Mutating a minibinder against a DUF2188 domain

The target is a DUF2188 domain-containing protein from Rhodanobacteraceae: MVTISLKQTAAGSWSVCRCNVKLFGDLQLGPAIKLAREVARDEHRRLARQVCVEMPGPVSTIVLARYAGGLPDVGQAA

The starting binder is an 86-residue minibinder: SDERRREAVEAFFDAHAEELGIAPELFEELKEAFINIILDILRDVENDPDAEMSPEDLERLKEDFLEFMAWQARKGGGGDVSFLFN

The predicted pose of the binder on its target:
Amino acid sequence: MVTISLKQTAAGSWSVCRCNVKLFGDLQLGPAIKLAREVARDEHRRLARQVCVEMPGPVSTIVLARYAGGLPDVGQAA
Amino acid sequence: SDERRREAVEAFFDAHAEELGIAPELFEELKEAFINIILDILRDVENDPDAEMSPEDLERLKEDFLEFMAWQARKGGGGDVSFLFN
């Protein structure tokens, strides 16, 4: 599974990261969430991988989206 | 429709407003931002058969956003959350 994560800077702006690698920064929360969902959907479609979109929460991470294309049990992932 | 969805989400957030202890002006800003975020997510799920969101997922998301609002309001010193949605 691939995780697209939102992270907030000390200044309050948001970034979109893939597996801890920053892809986009200096965003407001709403646009960051929208962009993260687009990245996740593209990853899922292009690579046939399950993708999850997350942001930080006070207790645990908040799941914003999941893209699952019925692929974990395709007996042969070609 | 979007209008009915907005009303339902807003009603959920309003029902918990007293519990959060957030200044009314701040709560309204946070609520507006998170309602719009939820509506965007729901539109995306409706338009994308690969996107998954069960009814349980939606309820968890609404609850998580309530907790996030309270968390940010307490950390923001009661007034400055403009960085969340501008």

The target site combines a hydrophobic patch (Trp14, Leu29, Ile33, Met55, Ile62, Leu64), a basic helical face (Arg37, Arg41, His44, Arg45) and a strand running through Arg66 and Tyr67. The binder meets it with its second and third helices, the loop between them and its tail. All structures and outcomes here are computed predictions, not measurements. Each design mutates the working design, meaning the best binder so far.

1. Problem: I'm tempted to drop D40I/I41H/D48S/F65Y. Would I miss a better binder? Solution: No, predicted binding declines. Binder Ser48 loses the loop aspartate's salt bridge to target Arg41, and Ile40 trades a hydrogen bond to target Arg37 for packing. In the binder's helices, His41 moves from target Arg37 to Leu64, while Tyr65 shifts from target Leu64 to Met55. Removing acids beside a basic face plausibly contributes.

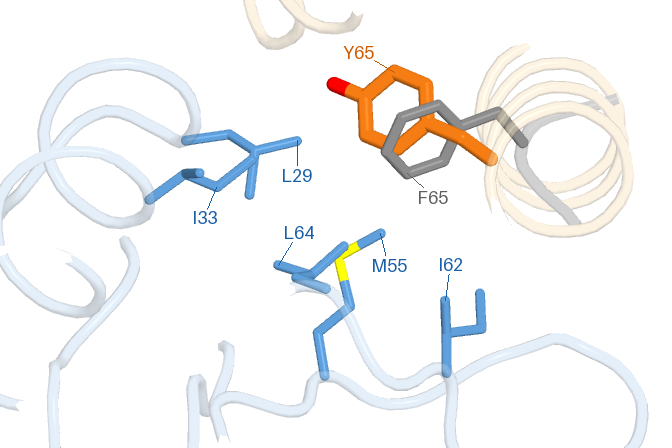
F65Y near target Ile33, Met55 and Leu64, with the old side chain gray, the new one orange and target residues blue. Only one of the repeated predictions is pictured each time, with dashes for its possible hydrogen bonds; the text counts only contacts that most of the models share.

2. Problem: Does D50L/L61V/L84Q/N86S render the binder less effective? Solution: Yes, it is predicted to be far less effective. Binder Leu50 lies against target His44 and Arg45 but loses the backbone hydrogen bond to target Ala68, and binder Asp57 loses its salt bridge to target Arg66. The tail's Gln84 keeps its backbone bond to target Leu29, so the damage may lie mostly around the connecting loop.

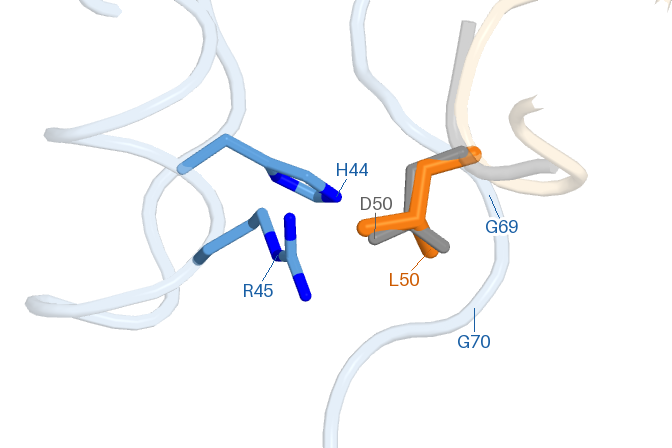
D50L beside target His44 and Arg45.

3. Problem: Does the A51L/V81L/F83G/L84I variant show enhanced affinity over the working design? Solution: Yes, predicted affinity is enhanced, and this becomes the working design. In the binder's tail, Gly83 gives up the phenylalanine's contact with target Gly12, and Ile84 rests against target Leu29 in place of a backbone bond. Binder Leu51 offers target Tyr67 a larger hydrophobic partner, while Leu81 makes no lasting contact. Better nonpolar fit may outweigh losses elsewhere, including binder Asp48's salt bridge to target Arg41, but no mutation is isolated.

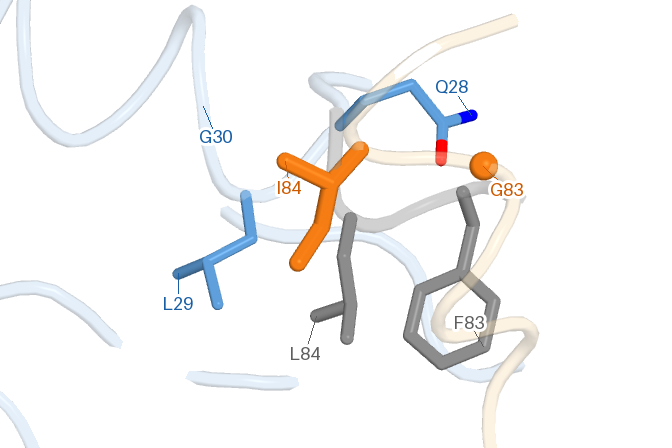
L84I and F83G near target Gln28, Leu29 and Gly30, with the old binder laid onto the new pose.

4. Problem: Should I expect I37F/I84W to leave binding intact, or change it? Solution: Expect a change for the worse. Binder Phe37, in the second helix, reaches target Leu64 as well as Ile33, and Trp84 adds a backbone bond to target Gly30. Binder Phe65, however, leaves target Leu64 for Ile33 and Met55. The larger rings may disturb the existing fit despite their new contacts.

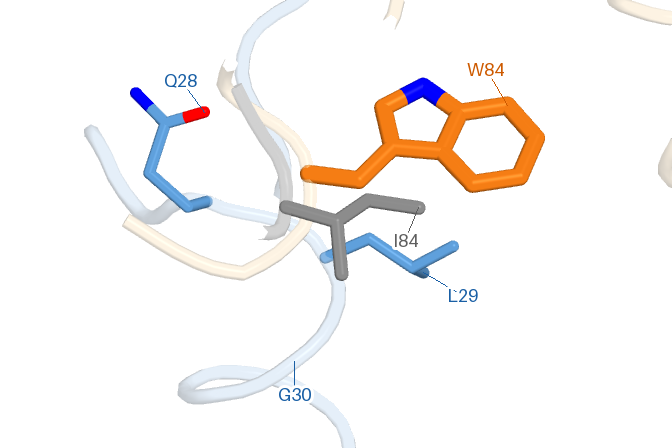
I84W beside target Gln28, Leu29 and Gly30.

5. Problem: Would dropping D40E/F68G mean missing a better binder? Solution: No, predicted binding falls sharply. From the third helix, binder Phe68 nestles among target Trp14, Leu29, Met55 and Ile62, whereas glycine only grazes target Pro58. Emptying that hydrophobic patch is the likeliest cause, although binder Glu40 also loses a hydrogen bond to target Arg37.

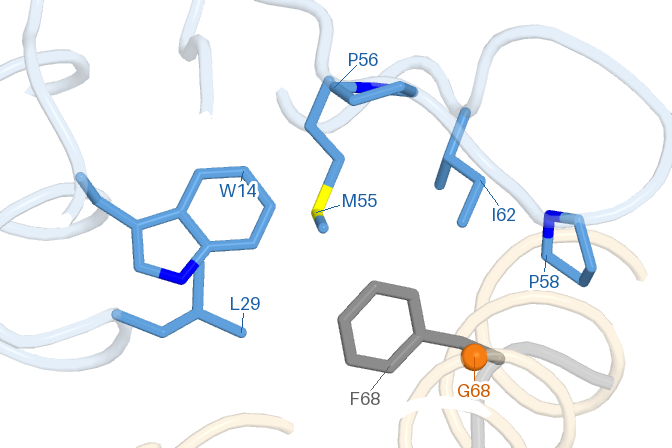
F68G amid target Trp14, Leu29, Met55 and Ile62.

6. Problem: Does D40Y/I41V/D64P/F65M make the binder less effective? Solution: Yes, much less, by prediction. Binder Tyr40 turns to target Ile33 and Lys34, and the shorter Val41 hardly reaches target Arg37. Binder Met65 exchanges target Leu64 for Met55. Pro64 still meets target Ile62, but proline lacks a backbone NH and may strain the binder's third helix.

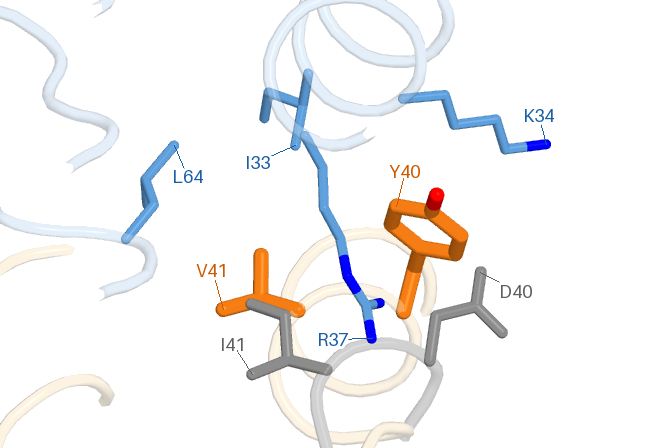
D40Y and I41V near target Ile33, Lys34 and Arg37.

7. Problem: Does E52D/F85L show enhanced affinity? Solution: Yes, modelled affinity improves, and both mutations join the working design. Binder Asp52 keeps the loop's backbone pairing with target Arg66 and adds a salt bridge and further hydrogen bonding to it. The shorter acid seems better placed for that arginine. Binder Leu85 only brushes target Gln28, but cannot be excluded as a contributor. Elsewhere, binder Asp48 gains a hydrogen bond to target Tyr67, while binder Asp50 loses its bonds to target His44 and Ala68.

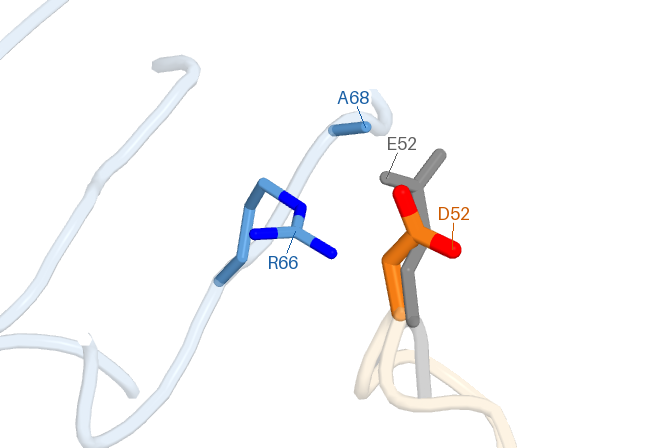
E52D beside target Arg66 and Ala68.

8. Problem: Should I expect D52I/M53F/R60W/D64I to leave binding intact? Solution: No, expect a large change for the worse. The binder shifts its pose, and its Ile52 retains only the backbone pairing with target Arg66. Binder Phe53 loses methionine's contacts with target Leu64 and Ala65, Trp60 finds no partner, and Ile64 stays against target Ile62. Added hydrophobicity apparently cannot replace the loop's fit along the target strand.

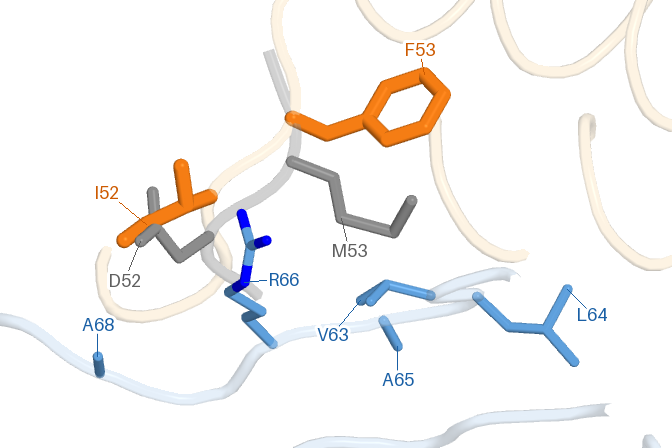
D52I and M53F along target Leu64, Ala65 and Arg66.

9. Problem: I'm tempted to discard D44Y/I84V. Would I miss a better binder? Solution: No, computed binding declines. In the second helix, binder Tyr44 lies against target Arg37 but cannot form aspartate's salt bridge. The smaller Val84 only skims target Leu29 and loses a backbone bond to target Gln28. Either loss could explain the decline.

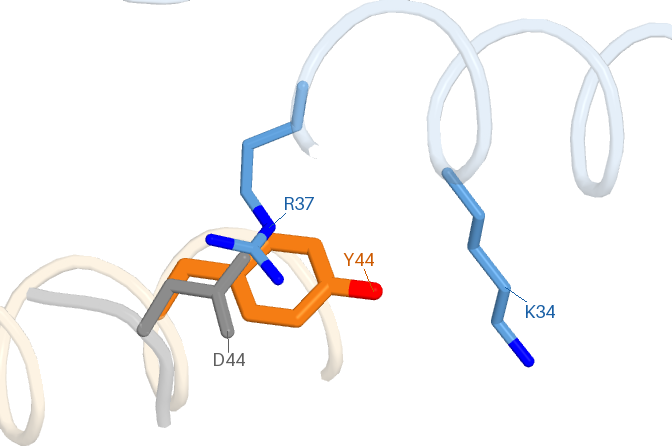
D44Y near target Lys34 and Arg37.

10. Problem: Does D64E/E67R render the binder less effective? Solution: No, it is predicted to be about equally effective, and the working design stays. Binder Glu64 preserves both the negative charge and the contact with target Ile62. Binder position 67 hardly reaches target Pro58 before or after, which may be why reversing its charge is tolerated.

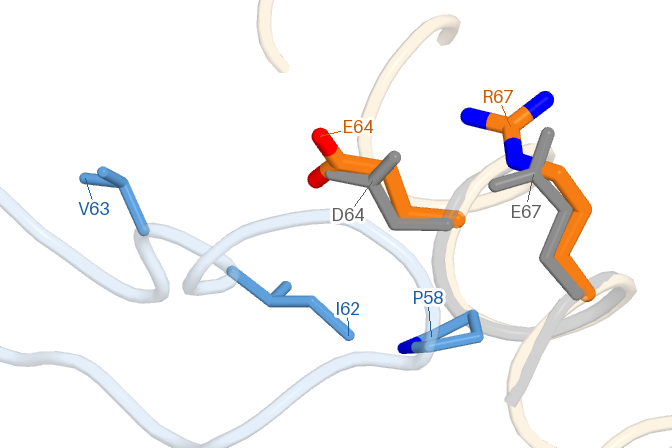
D64E and E67R near target Pro58 and Ile62.

11. Problem: Does N36D/D64A/G83N/L85F enhance affinity? Solution: No, predicted affinity is greatly diminished. In the working design, binder Gly83 hydrogen-bonds through its backbone to target Trp14 and Leu29. Asn83 loses those bonds, perhaps because the tail needs glycine's flexibility to lie so close. Binder Ala64 still meets target Ile62, Phe85 makes only glancing contacts, and Asp36 stays off the interface.

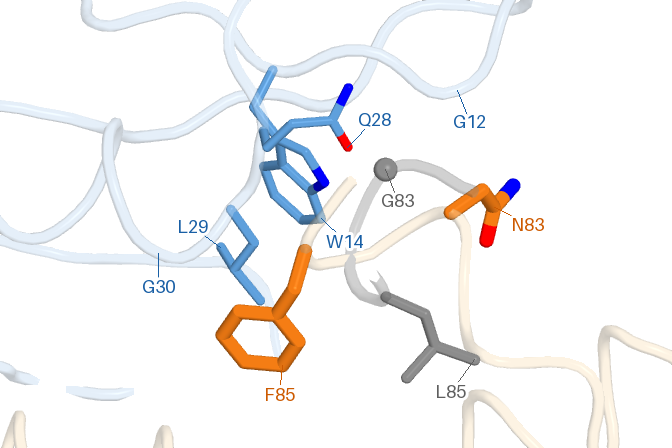
G83N and L85F near target Trp14, Gln28 and Leu29.

12. Problem: Will I41M/R60L/K75E/I84N leave binding intact, or change it? Solution: The prediction is a large change for the worse. Polar Asn84 loses the binder tail's hold on target Gln28 and Leu29, and binder Met41 leaves target Arg37 for Leu64. Binder Leu60 and Glu75 make no lasting contacts, so the replaced isoleucines are the main suspects.

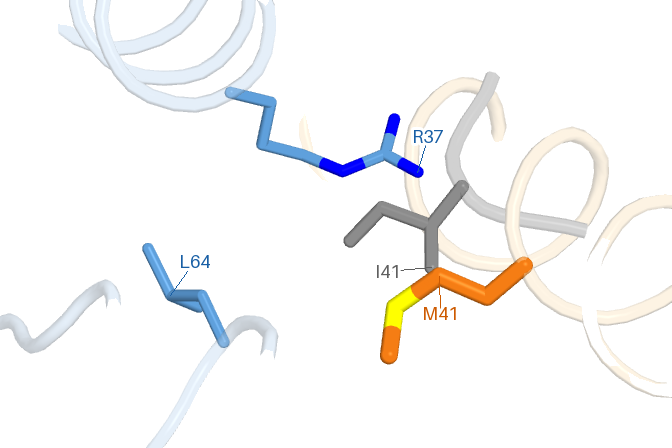
I41M near target Arg37 and Leu64.

13. Problem: If I drop D48Y/D50T/W71I/D80Y, do I miss a better binder? Solution: No, modelled binding drops steeply. Binder Tyr48 rests on target Arg41, giving up the salt bridge to target Arg45 and hydrogen bond to target Tyr67. In the third helix, Ile71 keeps target Pro58 but loses Gly57. New bonds from binder Thr50 to target His44 and Ala68, and packing of binder Tyr80 against target Gln8, apparently do not compensate.

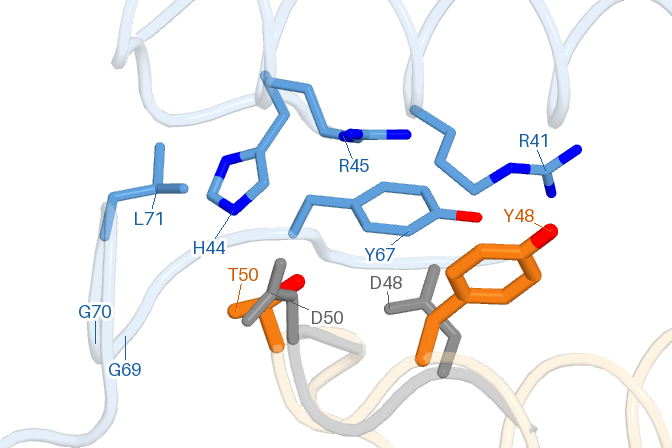
D50T and D48Y near target Arg41, His44, Arg45 and Tyr67.

14. Problem: Does L39V/G76A make the binder less effective? Solution: No, predicted binding is about the same, so neither is carried forward. Neither binder position holds the target before or after. Other contacts rearrange, and binder Asp52 loses its salt bridge to target Arg66, a caution against crediting too much to that bridge alone.

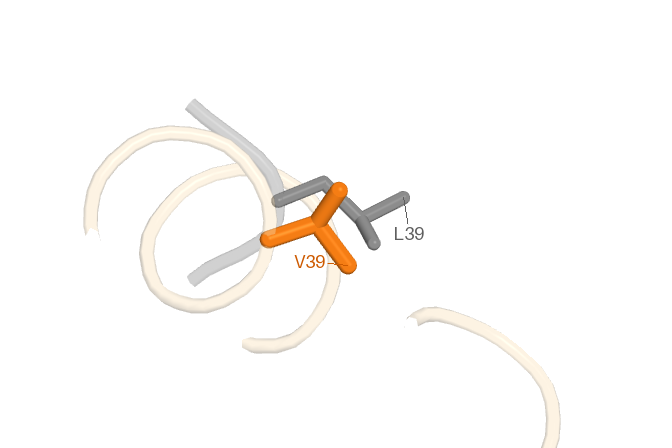
L39V, with no target residue close enough to be drawn.

15. Problem: Does D48N/D64P/F65M/L85F show enhanced affinity? Solution: No, computed affinity is diminished. Neutral Asn48 in the binder loses the bonds to target Arg45 and Tyr67, Met65 scarcely reaches target Leu64, and Pro64 again puts proline in a helix. Binder Phe85 gains contact with target Leu29 and a backbone bond to target Gly30, seemingly too little to offset these changes.

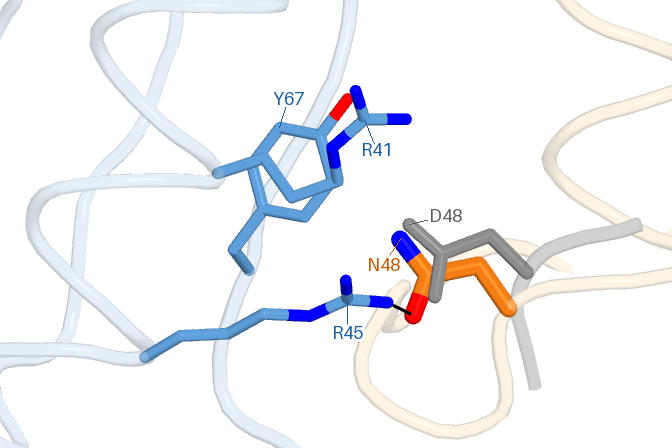
D48N near target Arg41, Arg45 and Tyr67.

16. Problem: Should I expect V45A/D50A/L58V/K62M to preserve binding or change it? Solution: Expect it to worsen. Of these binder positions, only 50 holds the target. Alanine there trades packing against target His44 and Tyr67 for backbone bonds to target Ala68 and Gly69, and binder Asp48 also lets go of Tyr67. Loosening around that tyrosine may be the cost, though the other mutations could affect the binder's fold.

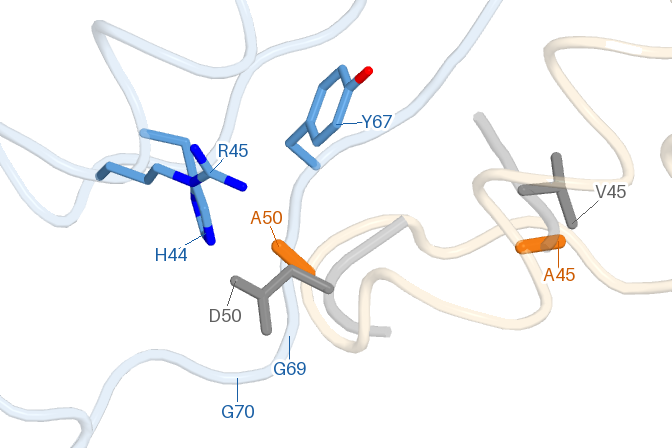
D50A and V45A near target His44, Arg45 and Tyr67.

17. Problem: I'm inclined to drop D64M/W71I/D80L/N86S. Would I miss a better binder? Solution: No, predicted binding is far weaker. Binder Met64 spreads across target Met55, Gly57, Pro58 and Ile62, but Ile71 loses the tryptophan's contact with the target's Gly57–Pro58 loop. Binder Leu80 loses a backbone bond to target Gln8, while Ser86 remains peripheral. Tryptophan's broad ring may cover that loop better than isoleucine can.

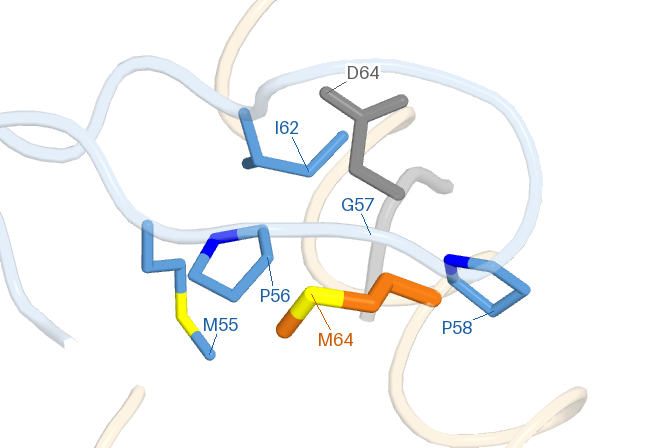
D64M near target Met55, Gly57, Pro58 and Ile62.

18. Problem: Does E18A/V45A render the binder less effective? Solution: No, it is modelled as about equally effective, and the working design is unchanged. These binder positions, in the first and second helices, have no lasting target contact. This suggests that V45A is not the main cause of the decline in design 16.

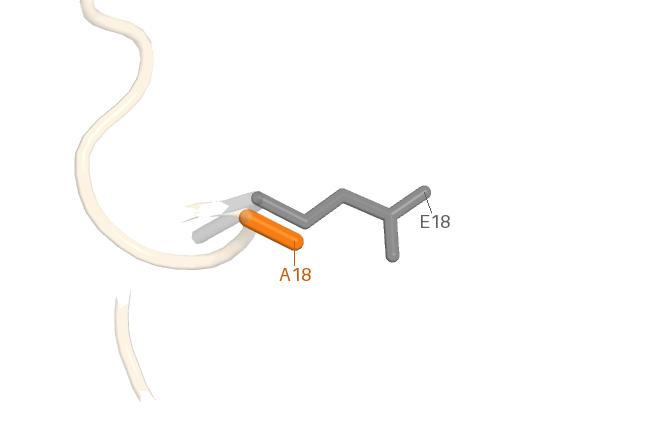
E18A, with no target residue near enough to be drawn.

19. Problem: Does D40W/D64V/G83S/N86H enhance affinity? Solution: No, predicted affinity is much diminished. Binder Trp40 gains contacts with target Lys34 and Arg37, His86 bonds to target Gln28, and Val64 stays against target Ile62. Binder Ser83, however, exchanges glycine's bonds to target Trp14 and Leu29 for one to target Gly12. Even a small side chain may displace the tail, although losing the acids at 40 and 64 could also matter.

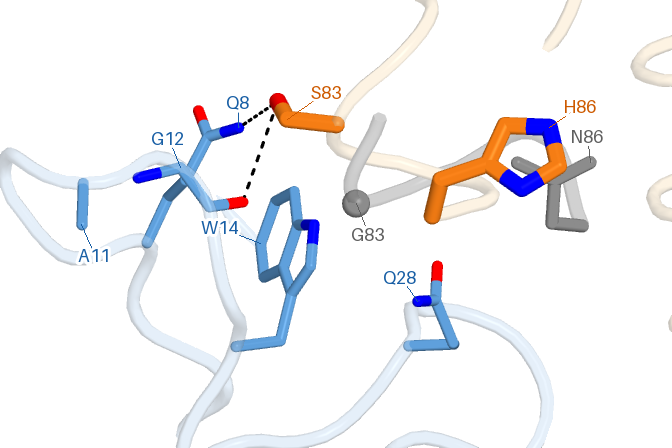
G83S and N86H near target Gly12, Trp14 and Gln28.

The best predicted binder overall is design 7, which carries A51L/E52D/V81L/F83G/L84I/F85L relative to the start: SDERRREAVEAFFDAHAEELGIAPELFEELKEAFINIILDILRDVENDPDLDMSPEDLERLKEDFLEFMAWQARKGGGGDLSGILN

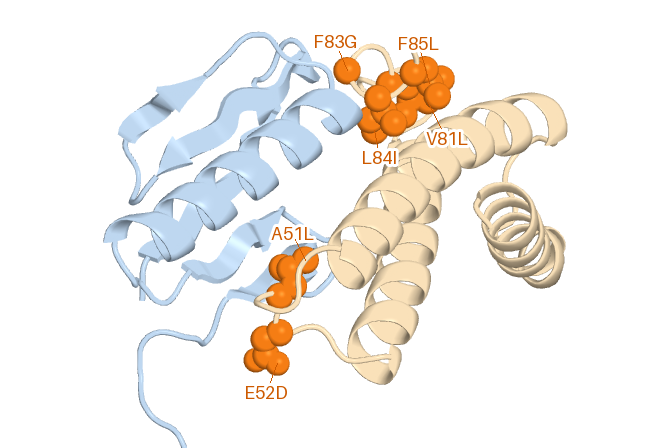
The final complex, with the target pale blue, the binder pale orange and side chains that differ from the start as orange spheres.

What does this target want from a binder? Because mutations come in groups, individual preferences are inferences. For the hydrophobic patch and neighboring loop, the predictions favor aromatic binder residues Phe65, Phe68 and Trp71, supported by Phe34, Ile37 and Ile41. They favor acids opposite the target's arginines: binder Asp44 at Arg37, Asp48 at Arg45, and Asp52 and Asp57 at Arg66. Binder Asp50, Leu51 and Met53 fit along the target strand, while in the tail Gly83 bonds to target Trp14 and Leu29, and Ile84 rests on Leu29.

The predictions disfavor removing those aromatic rings, neutralizing the interface acids, adding a side chain at binder position 83, or making position 84 polar, smaller or much bulkier. Every design that replaces binder Asp40, or puts an uncharged residue at 64, also fares worse, though the contacts do not fully explain why. Extra hydrophobic bulk is no dependable route to better predicted binding.